The target is a Rap1a immunity protein domain-containing protein: MTRITSTLLFALLSTSAYAITEAQFESVRALGKLNGTALNCKYIDETRRMKRSLVSTVPKLRVIGEAFDQSTNDAFLEIISNRQPCPSESTLSQQVDHAIQALSTKFAETPTTLLPKP

The starting binder is a nanobody, numbered sequentially along its chain: QVQLQESGGGLVQPGGSLRLSCTASESLSLFSIVGWYRQISGKERELVARISTGDGSTDYSDSVKGRFTITRDNTKNTVYLQMNSLKRGDTAVYYCNARTDPLGFAVQIWGQGTQVTVSS

In silico complex, binder last:
């Protein structure tokens, strides 16, 4: 355990780890869903605004970027497959405002340290 | 929702041939590029071949030029990789990928992969 490794108790030697909470992941995925919608509807200002917010708010971790990208992909492809209509840009903009605020709140509330344990 | 299914992998002797298929659950015209990547054990995925869904232009990695051919059948939502003159170094998991870049964001999906093993 390593080691990762990790063990117990751990102890031992302080290892700092970043643990992203489910609430933090959900806020990232919610933003990604809106990003997929904005991409499909060609609301370029909204896609730029969300990307700036993500970069300025979350730690630069591969797992977070992957969650955002996956949620964006899923939403974009779902809209095309189901032929979903676009919301108005003002409706999407309000949703993006709320998602950006939620993202900021979730990443400000919870320390990203670890671990351990059970 | 949109899924890619690969088939056609297997065991083959050096010098042999295989044809891989990648069938999409929706029209391939939703994407701008469809292609094949491979992951040799212990290495990162690398491009093998890709084809534009628009003009049909193709691109191949240097290691497969002249041996592999990518083709597309729009009526079956399928892309093929004909692999001839296979070498032991072609042993890998082969993945289908479809992508488009709306407003500069890469939107893509991957298949689950099919194993190709070249061994005597």
């Amino acid at each position: 355990m390593t080691r990762i490794t990790s063990t117990l108790l751990f102890a031992l030697l302080s290892t700092s780890a970043y643990a992203i909470t489910e609430a933090q992941f959900e806020s990232v995925r919610a933003l990604g869903k809106l990003n997929g919608t904005a991409l499909n509807c060609k609301y370029i200002d909204e896609t730029r605004r969300m990307k700036r917010s993500l970069v300025s708010t979350v730690p630069k971790l591969r797992v977070i970027g992957e969650a955002f990208d996956q949620s964006t992909n899923d939403a974009f492809l779902e809209i095309i497959s189901n032929r979903q209509p676009c919301p108005s840009e003002s409706t999407l903009s309000q949703q993006v405002d709320h998602a950006i605020q939620a993202l900021s709140t979730k990443f400000a509330e919870t320390p990203t340290t670890l671990l351990p344990k059970p | 929702q949109v899924q890619l299914q690969e088939s056609g992998g297997g065991l083959v002797q050096p010098g042999g041939s295989l044809r891989l298929s990648c069938t999409a659950s929706e029209s391939l015209s939703l994407f701008s590029i469809v292609g094949w990547y491979r992951q040799i054990s212990g290495k990162e995925r690398e491009l093998v071949a890709r084809i534009s869904t628009g003009d049909g232009s193709t691109d191949y990695s240097d290691s497969v030029k002249g041996r592999f051919t990518i083709t597309r059948d729009n009526t079956k939502n399928t892309v093929y990789l004909q692999m001839n003159s296979l070498k032991r170094g072609d042993t890998a998991v082969y993945y289908c990928n479809a992508r488009t870049d709306p407003l500069g964001f890469a939107v893509q999906i991957w298949g689950q992969g099919t194993q190709v093993t070249v061994s005597s």

All structures here are predicted, and the binding outcomes are computed from them rather than measured.

After L30->S/S52->G/P102->V/V107->I, how well does this binder bind? Its L30, in CDR1, rests on target I80, while S52, in CDR2, has no stable contact. In CDR3, P102 meets target L39 and F76, and V107 meets target F76 and L77.

Probably better than before, so this becomes the parent, the design that later mutations build on. V102 and I107 keep the same partners, while S30 lets go of target I80. Binder Q1 gains a backbone hydrogen bond to target S81, F105 reaches target F68, and L103 loses target K42. A closer fit around target F76 may explain the gain, though no mutation is isolated.

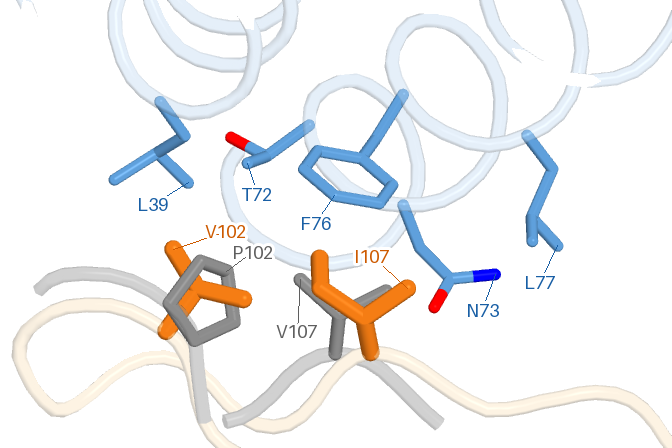
V107->I and P102->V, with old side chains gray, new ones orange, and target residues including L39, F76 and L77 blue. In every panel, a dashed line is a polar contact in that particular model; the text counts only contacts that most of the models share.

Is the F31->L/V102->M/A106->S/I107->M variant predicted to bind more strongly? In the parent, F31 lies against target L77, A106 grazes target N73, and V102 and I107 share target F76.

No, it appears to bind far more weakly, and the model cannot place it reliably. Flexible methionines may fit this hydrophobic patch less well than compact, branched side chains.

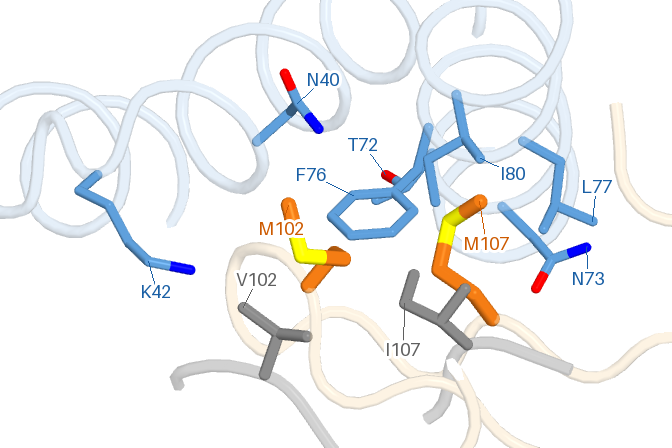
I107->M and V102->M overlaid on the parent's pose, near target K42, F76 and L77.

Could E26->Q/V102->A/L103->N/I109->L give a tighter hold? Binder V102 and L103 together cover target L39, I44 and F76. E26 only brushes target I80, S81 and R83, as I109 does target L77.

No, the predicted hold is much looser, with no dependable binding geometry. Alanine is small and asparagine polar, so the loop probably loses nonpolar surface that it needs.

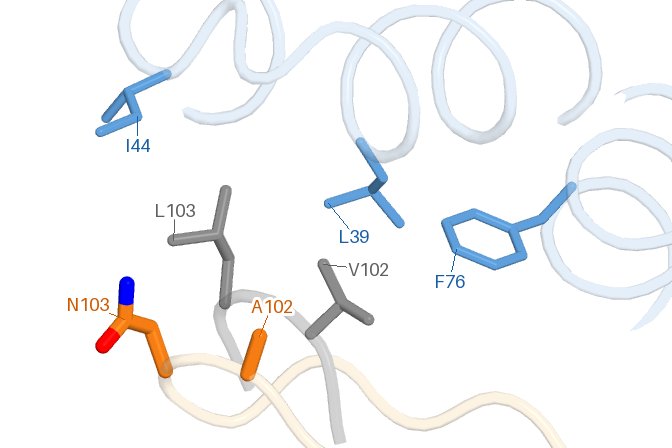
L103->N and V102->A overlaid on the parent's pose, beside target L39, I44 and F76.

How well does the binder do after S32->D/T100->V? Neither old residue touches the target consistently.

It is predicted to bind better, and both mutations carry forward. D32 has no steady partner and V100 just reaches target F76, but binder E26 now rests on target I80, and I107 on target N73. Replacing threonine's hydroxyl with a methyl may suit the nonpolar surroundings, although either mutation could be responsible.

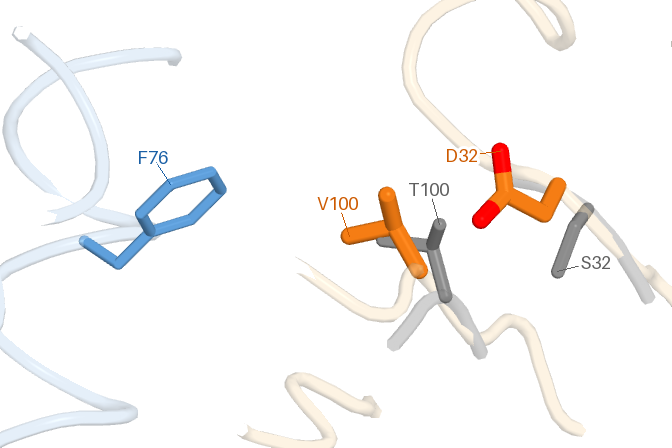
T100->V and S32->D, shown with target F76.

Is S30->N/L103->F/F105->G/I109->W expected to strengthen binding? Binder L103 sits against target L39, K42 and I44, and F105 against target N35 and L39. S30 and I109 skim target I80 and L77, respectively.

No, predicted binding is far weaker, and no convincing complex forms. Glycine removes a contacting ring altogether, while the added aromatics may be too bulky.

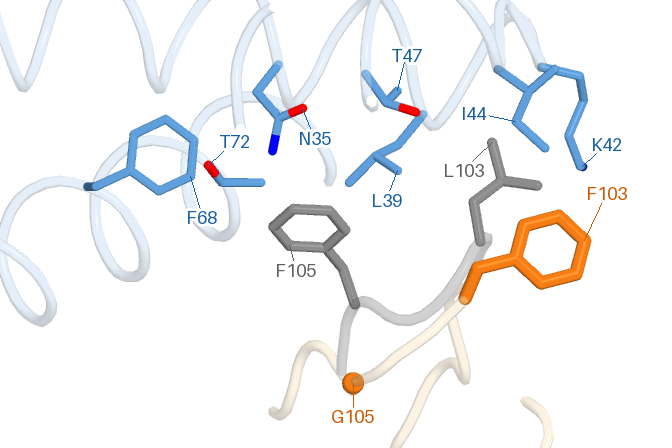
L103->F and F105->G overlaid on the parent's pose, near target N35, L39 and I44.

Could F105->L alone tighten the hold? The parent's ring lies on target N35 and L39.

No, the computed hold is much looser, and the binder's placement becomes uncertain. Leucine is also hydrophobic, so the size or flat face of phenylalanine seems to matter.

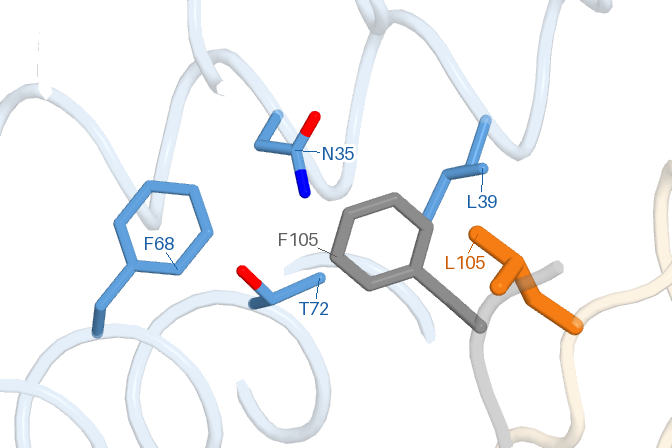
F105->L among target N35, L39, F68 and T72.

After E26->D/L103->F/F105->L/I107->L, how well does this binder bind? Its E26 touches target I80 and forms a salt bridge with target R83. L103 and F105 flank target L39, and I107 spans target N73, F76 and L77.

Probably far less well, as the model finds no reliable arrangement. F105->L is damaging by itself and could explain the loss, so this step says little about the other mutations.

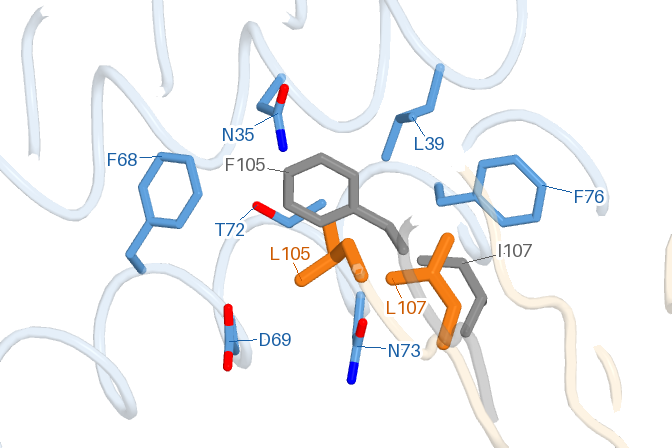
I107->L and F105->L near target N35, L39, N73 and F76.

Is the S30->V/V102->A/F105->M/I107->L variant predicted to bind more strongly? Binder S30 grazes target I80, while V102, F105 and I107 cover the patch around target L39 and F76.

No, it appears to bind much more weakly, with no clear docking position. All the new residues are nonpolar, which suggests that the patch needs particular shapes as well as hydrophobicity.

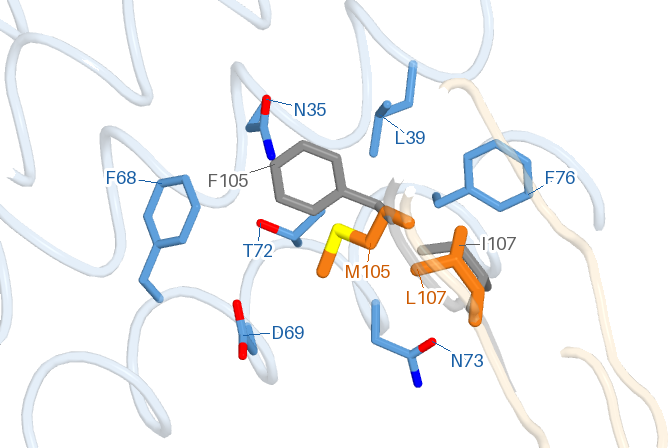
F105->M and I107->L beside target L39, F68, N73 and F76.

Could Q108->E give a tighter hold? Binder Q108 makes a backbone hydrogen bond to target N73.

No, the predicted hold stays similar, and the parent keeps Q108. Glutamate makes the same bond, probably because a main-chain interaction depends little on the side chain.

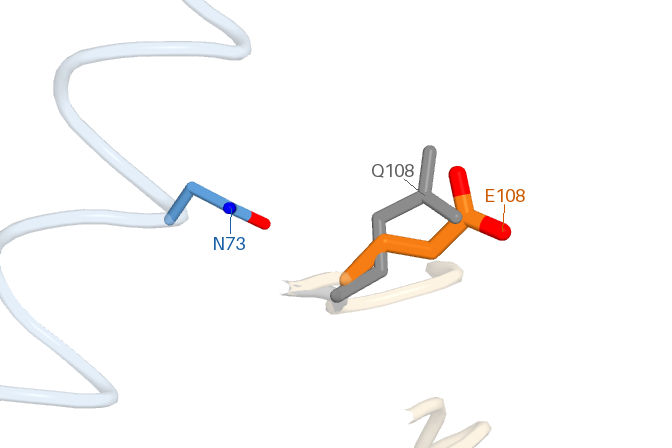
Q108->E next to target N73.

How well does the binder fare with only I107->L? The isoleucine lies across target N73, F76 and L77.

Probably far worse, and the model no longer settles on a bound position. These side chains are isomers, so shape is the likely cause. Isoleucine, like the starting valine, branches at the beta carbon, which may brace the loop or fit the target helix better.

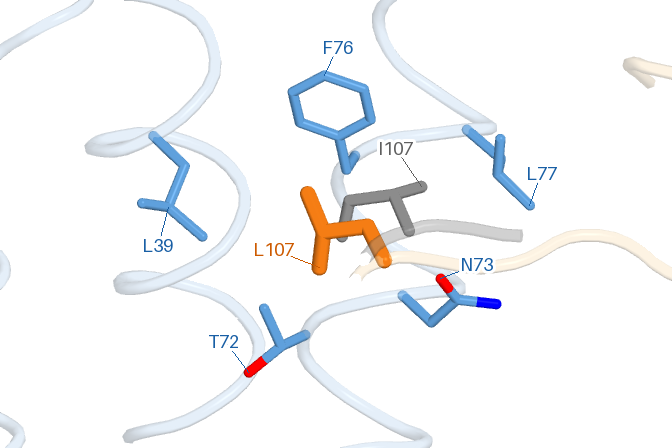
I107->L facing target N73, F76 and L77.

Is V100->L/V102->L/F105->W/I107->H predicted to improve binding? Binder V102 and I107 press on target F76, which V100 just reaches, and F105 covers target N35 and L39.

No, binding appears far weaker, without a trustworthy model of the complex. Larger side chains may crowd the interface, and histidine puts a polar ring in place of the branched I107.

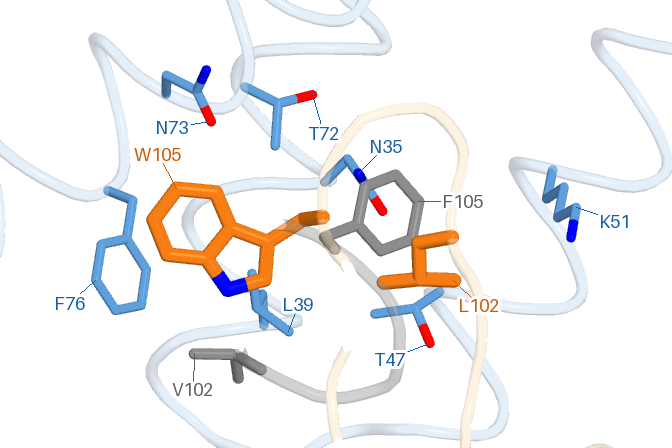
F105->W and V102->L near target N35, L39 and F76.

Could A106->T give the binder a tighter hold? The alanine makes only glancing contact with target N73.

Yes, a tighter hold is predicted, and this becomes the parent. T106 touches target N73 just as lightly, so its contacts do not explain the gain. Beta-branched threonine might steady the backbone between binder F105 and I107.

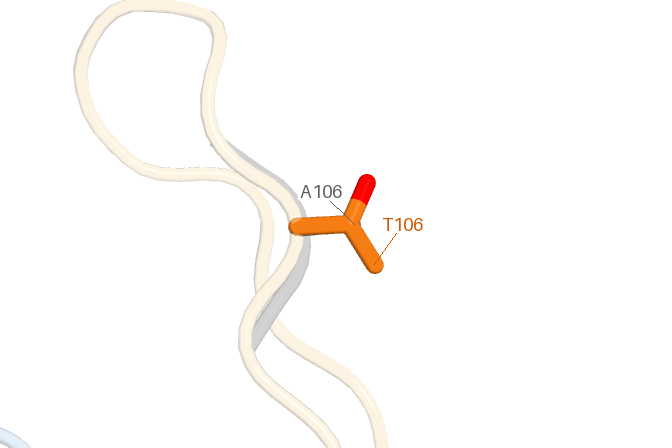
A106->T, with no target residue close enough to be drawn.

After V100->M/L103->T/F105->Y/I109->W, how well does this binder bind? In the parent, V100 rests on target F76, L103 on target L39, K42 and I44, and F105 on target N35, L39 and F68. I109 brushes target L77.

Probably much less well, with no credible placement in the model. Threonine shortens the reach of position 103 and tyrosine may bury a hydroxyl, but the effects cannot be separated.

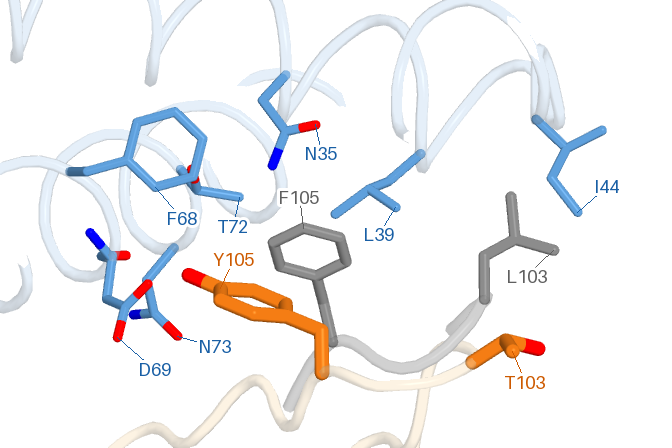
L103->T and F105->Y overlaid on the parent's pose, near target L39, I44 and F68.

Is the S30->D/L103->V variant predicted to bind more strongly? Binder S30 skims target I80, and L103 nestles among target L39, K42 and I44.

No, it appears to bind far more weakly. V103 keeps only a faint touch on target L39. D30 forms a salt bridge with target R83, but binder E26 loses its own and moves onto target S81, while Q1 loses its bond to that serine. Valine is probably too short, and the new bridge seems merely to replace the old one.

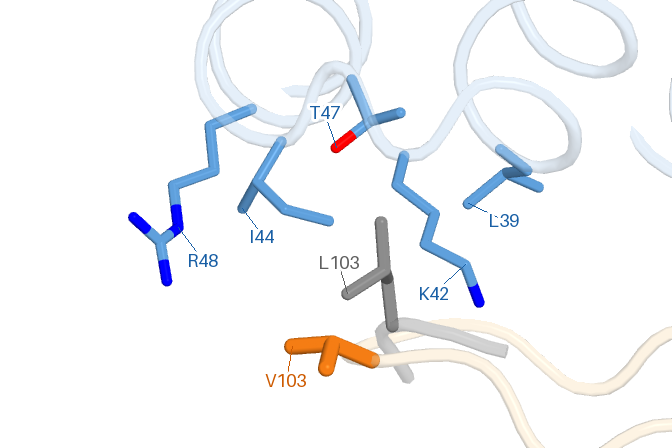
L103->V beside target L39, K42 and I44.

Could F31->L/V102->I/L103->K/F105->W tighten the hold? Binder F31 touches target L77, and V102, L103 and F105 surround target L39, the first two also meeting target K42.

No, the modelled hold is much looser, and the binder's position is unresolved. Lysine would bring a positive charge near target K42, and tryptophan may overfill its site.

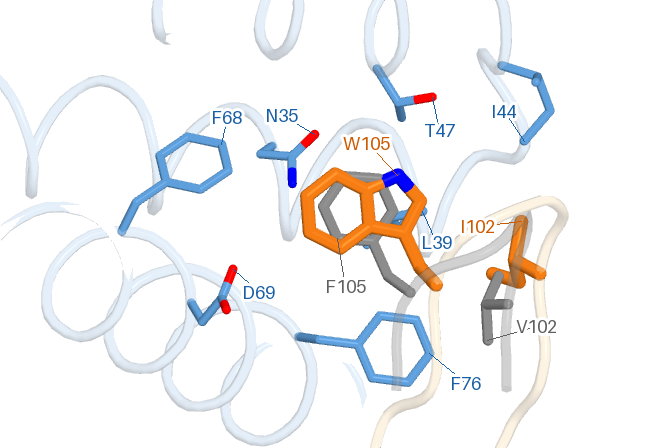
F105->W and V102->I near target L39, F68 and F76.

After D32->N/G104->D/T106->G/I107->V, how well does the binder bind? Its D32 and G104 have no steady partners, T106 grazes target N73, and I107 covers target N73, F76 and L77.

Probably far less well. D104 forms a salt bridge with target K51 and new hydrogen bonds appear elsewhere, but V107 falls short of target L77, which binder V2 and F31 also release. The polar gains apparently cannot offset the lost packing, and moving the glycine may reshape the loop.

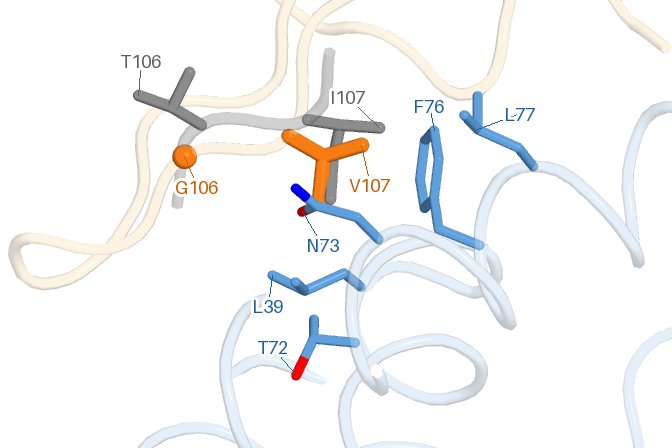
I107->V and T106->G beside target N73, F76 and L77.

Is F105->I predicted to strengthen binding? The parent's ring contacts target N35, L39 and F68.

No, binding appears weaker, so the parent stays. I105 retains only target L39, probably because it cannot span the site as the ring does.

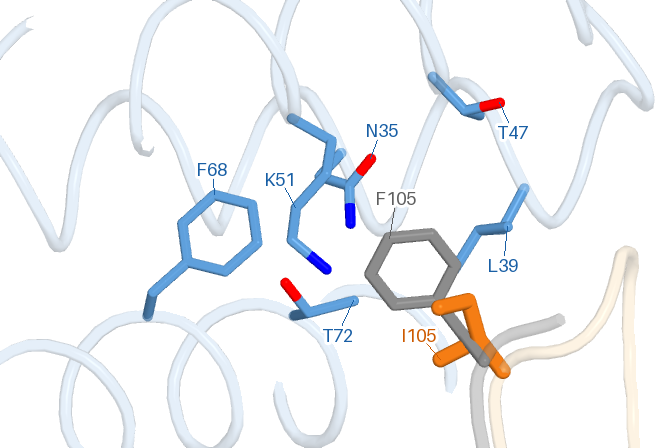
F105->I among target N35, L39 and F68.

The best design combines L30->S/S32->D/S52->G/T100->V/P102->V/A106->T/V107->I. It is predicted to bind far better than the start, with moderate confidence in the modelled interface.

Its sequence is: QVQLQESGGGLVQPGGSLRLSCTASESLSSFDIVGWYRQISGKERELVARIGTGDGSTDYSDSVKGRFTITRDNTKNTVYLQMNSLKRGDTAVYYCNARVDVLGFTIQIWGQGTQVTVSS

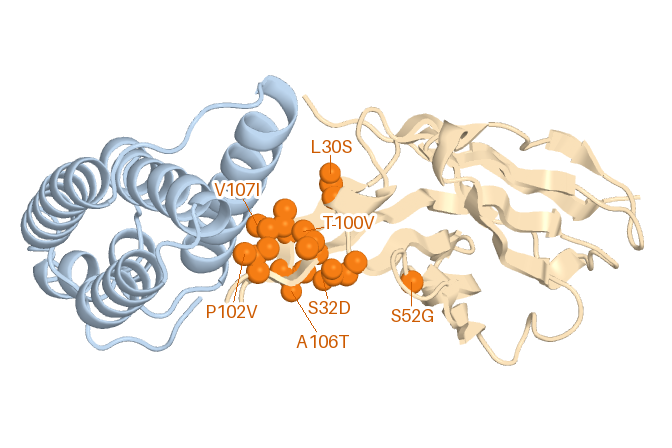
The final complex, with the target pale blue, the binder pale orange, and side chains that differ from the start as orange spheres.

The predictions favor a closely fitted, hydrophobic CDR3 laid across the target's helices around L39, F76 and L77. The clearest needs, each tested alone, are phenylalanine at binder position 105 and isoleucine rather than leucine at 107. Combined mutations suggest, less firmly, compact valines at 100 and 102 and a leucine at 103 long enough to reach target K42 and I44. Threonine is preferred to alanine at 106, while 108 bonds through its backbone and accepts glutamine or glutamate.

Around this core, the favored binder keeps V2 and F31 on target L77, Q1 bonded to target S81, and E26 paired with target R83. The predictions argue against trading the F105 ring for an aliphatic chain, enlarging several core residues at once, or giving up nonpolar packing for a new salt bridge.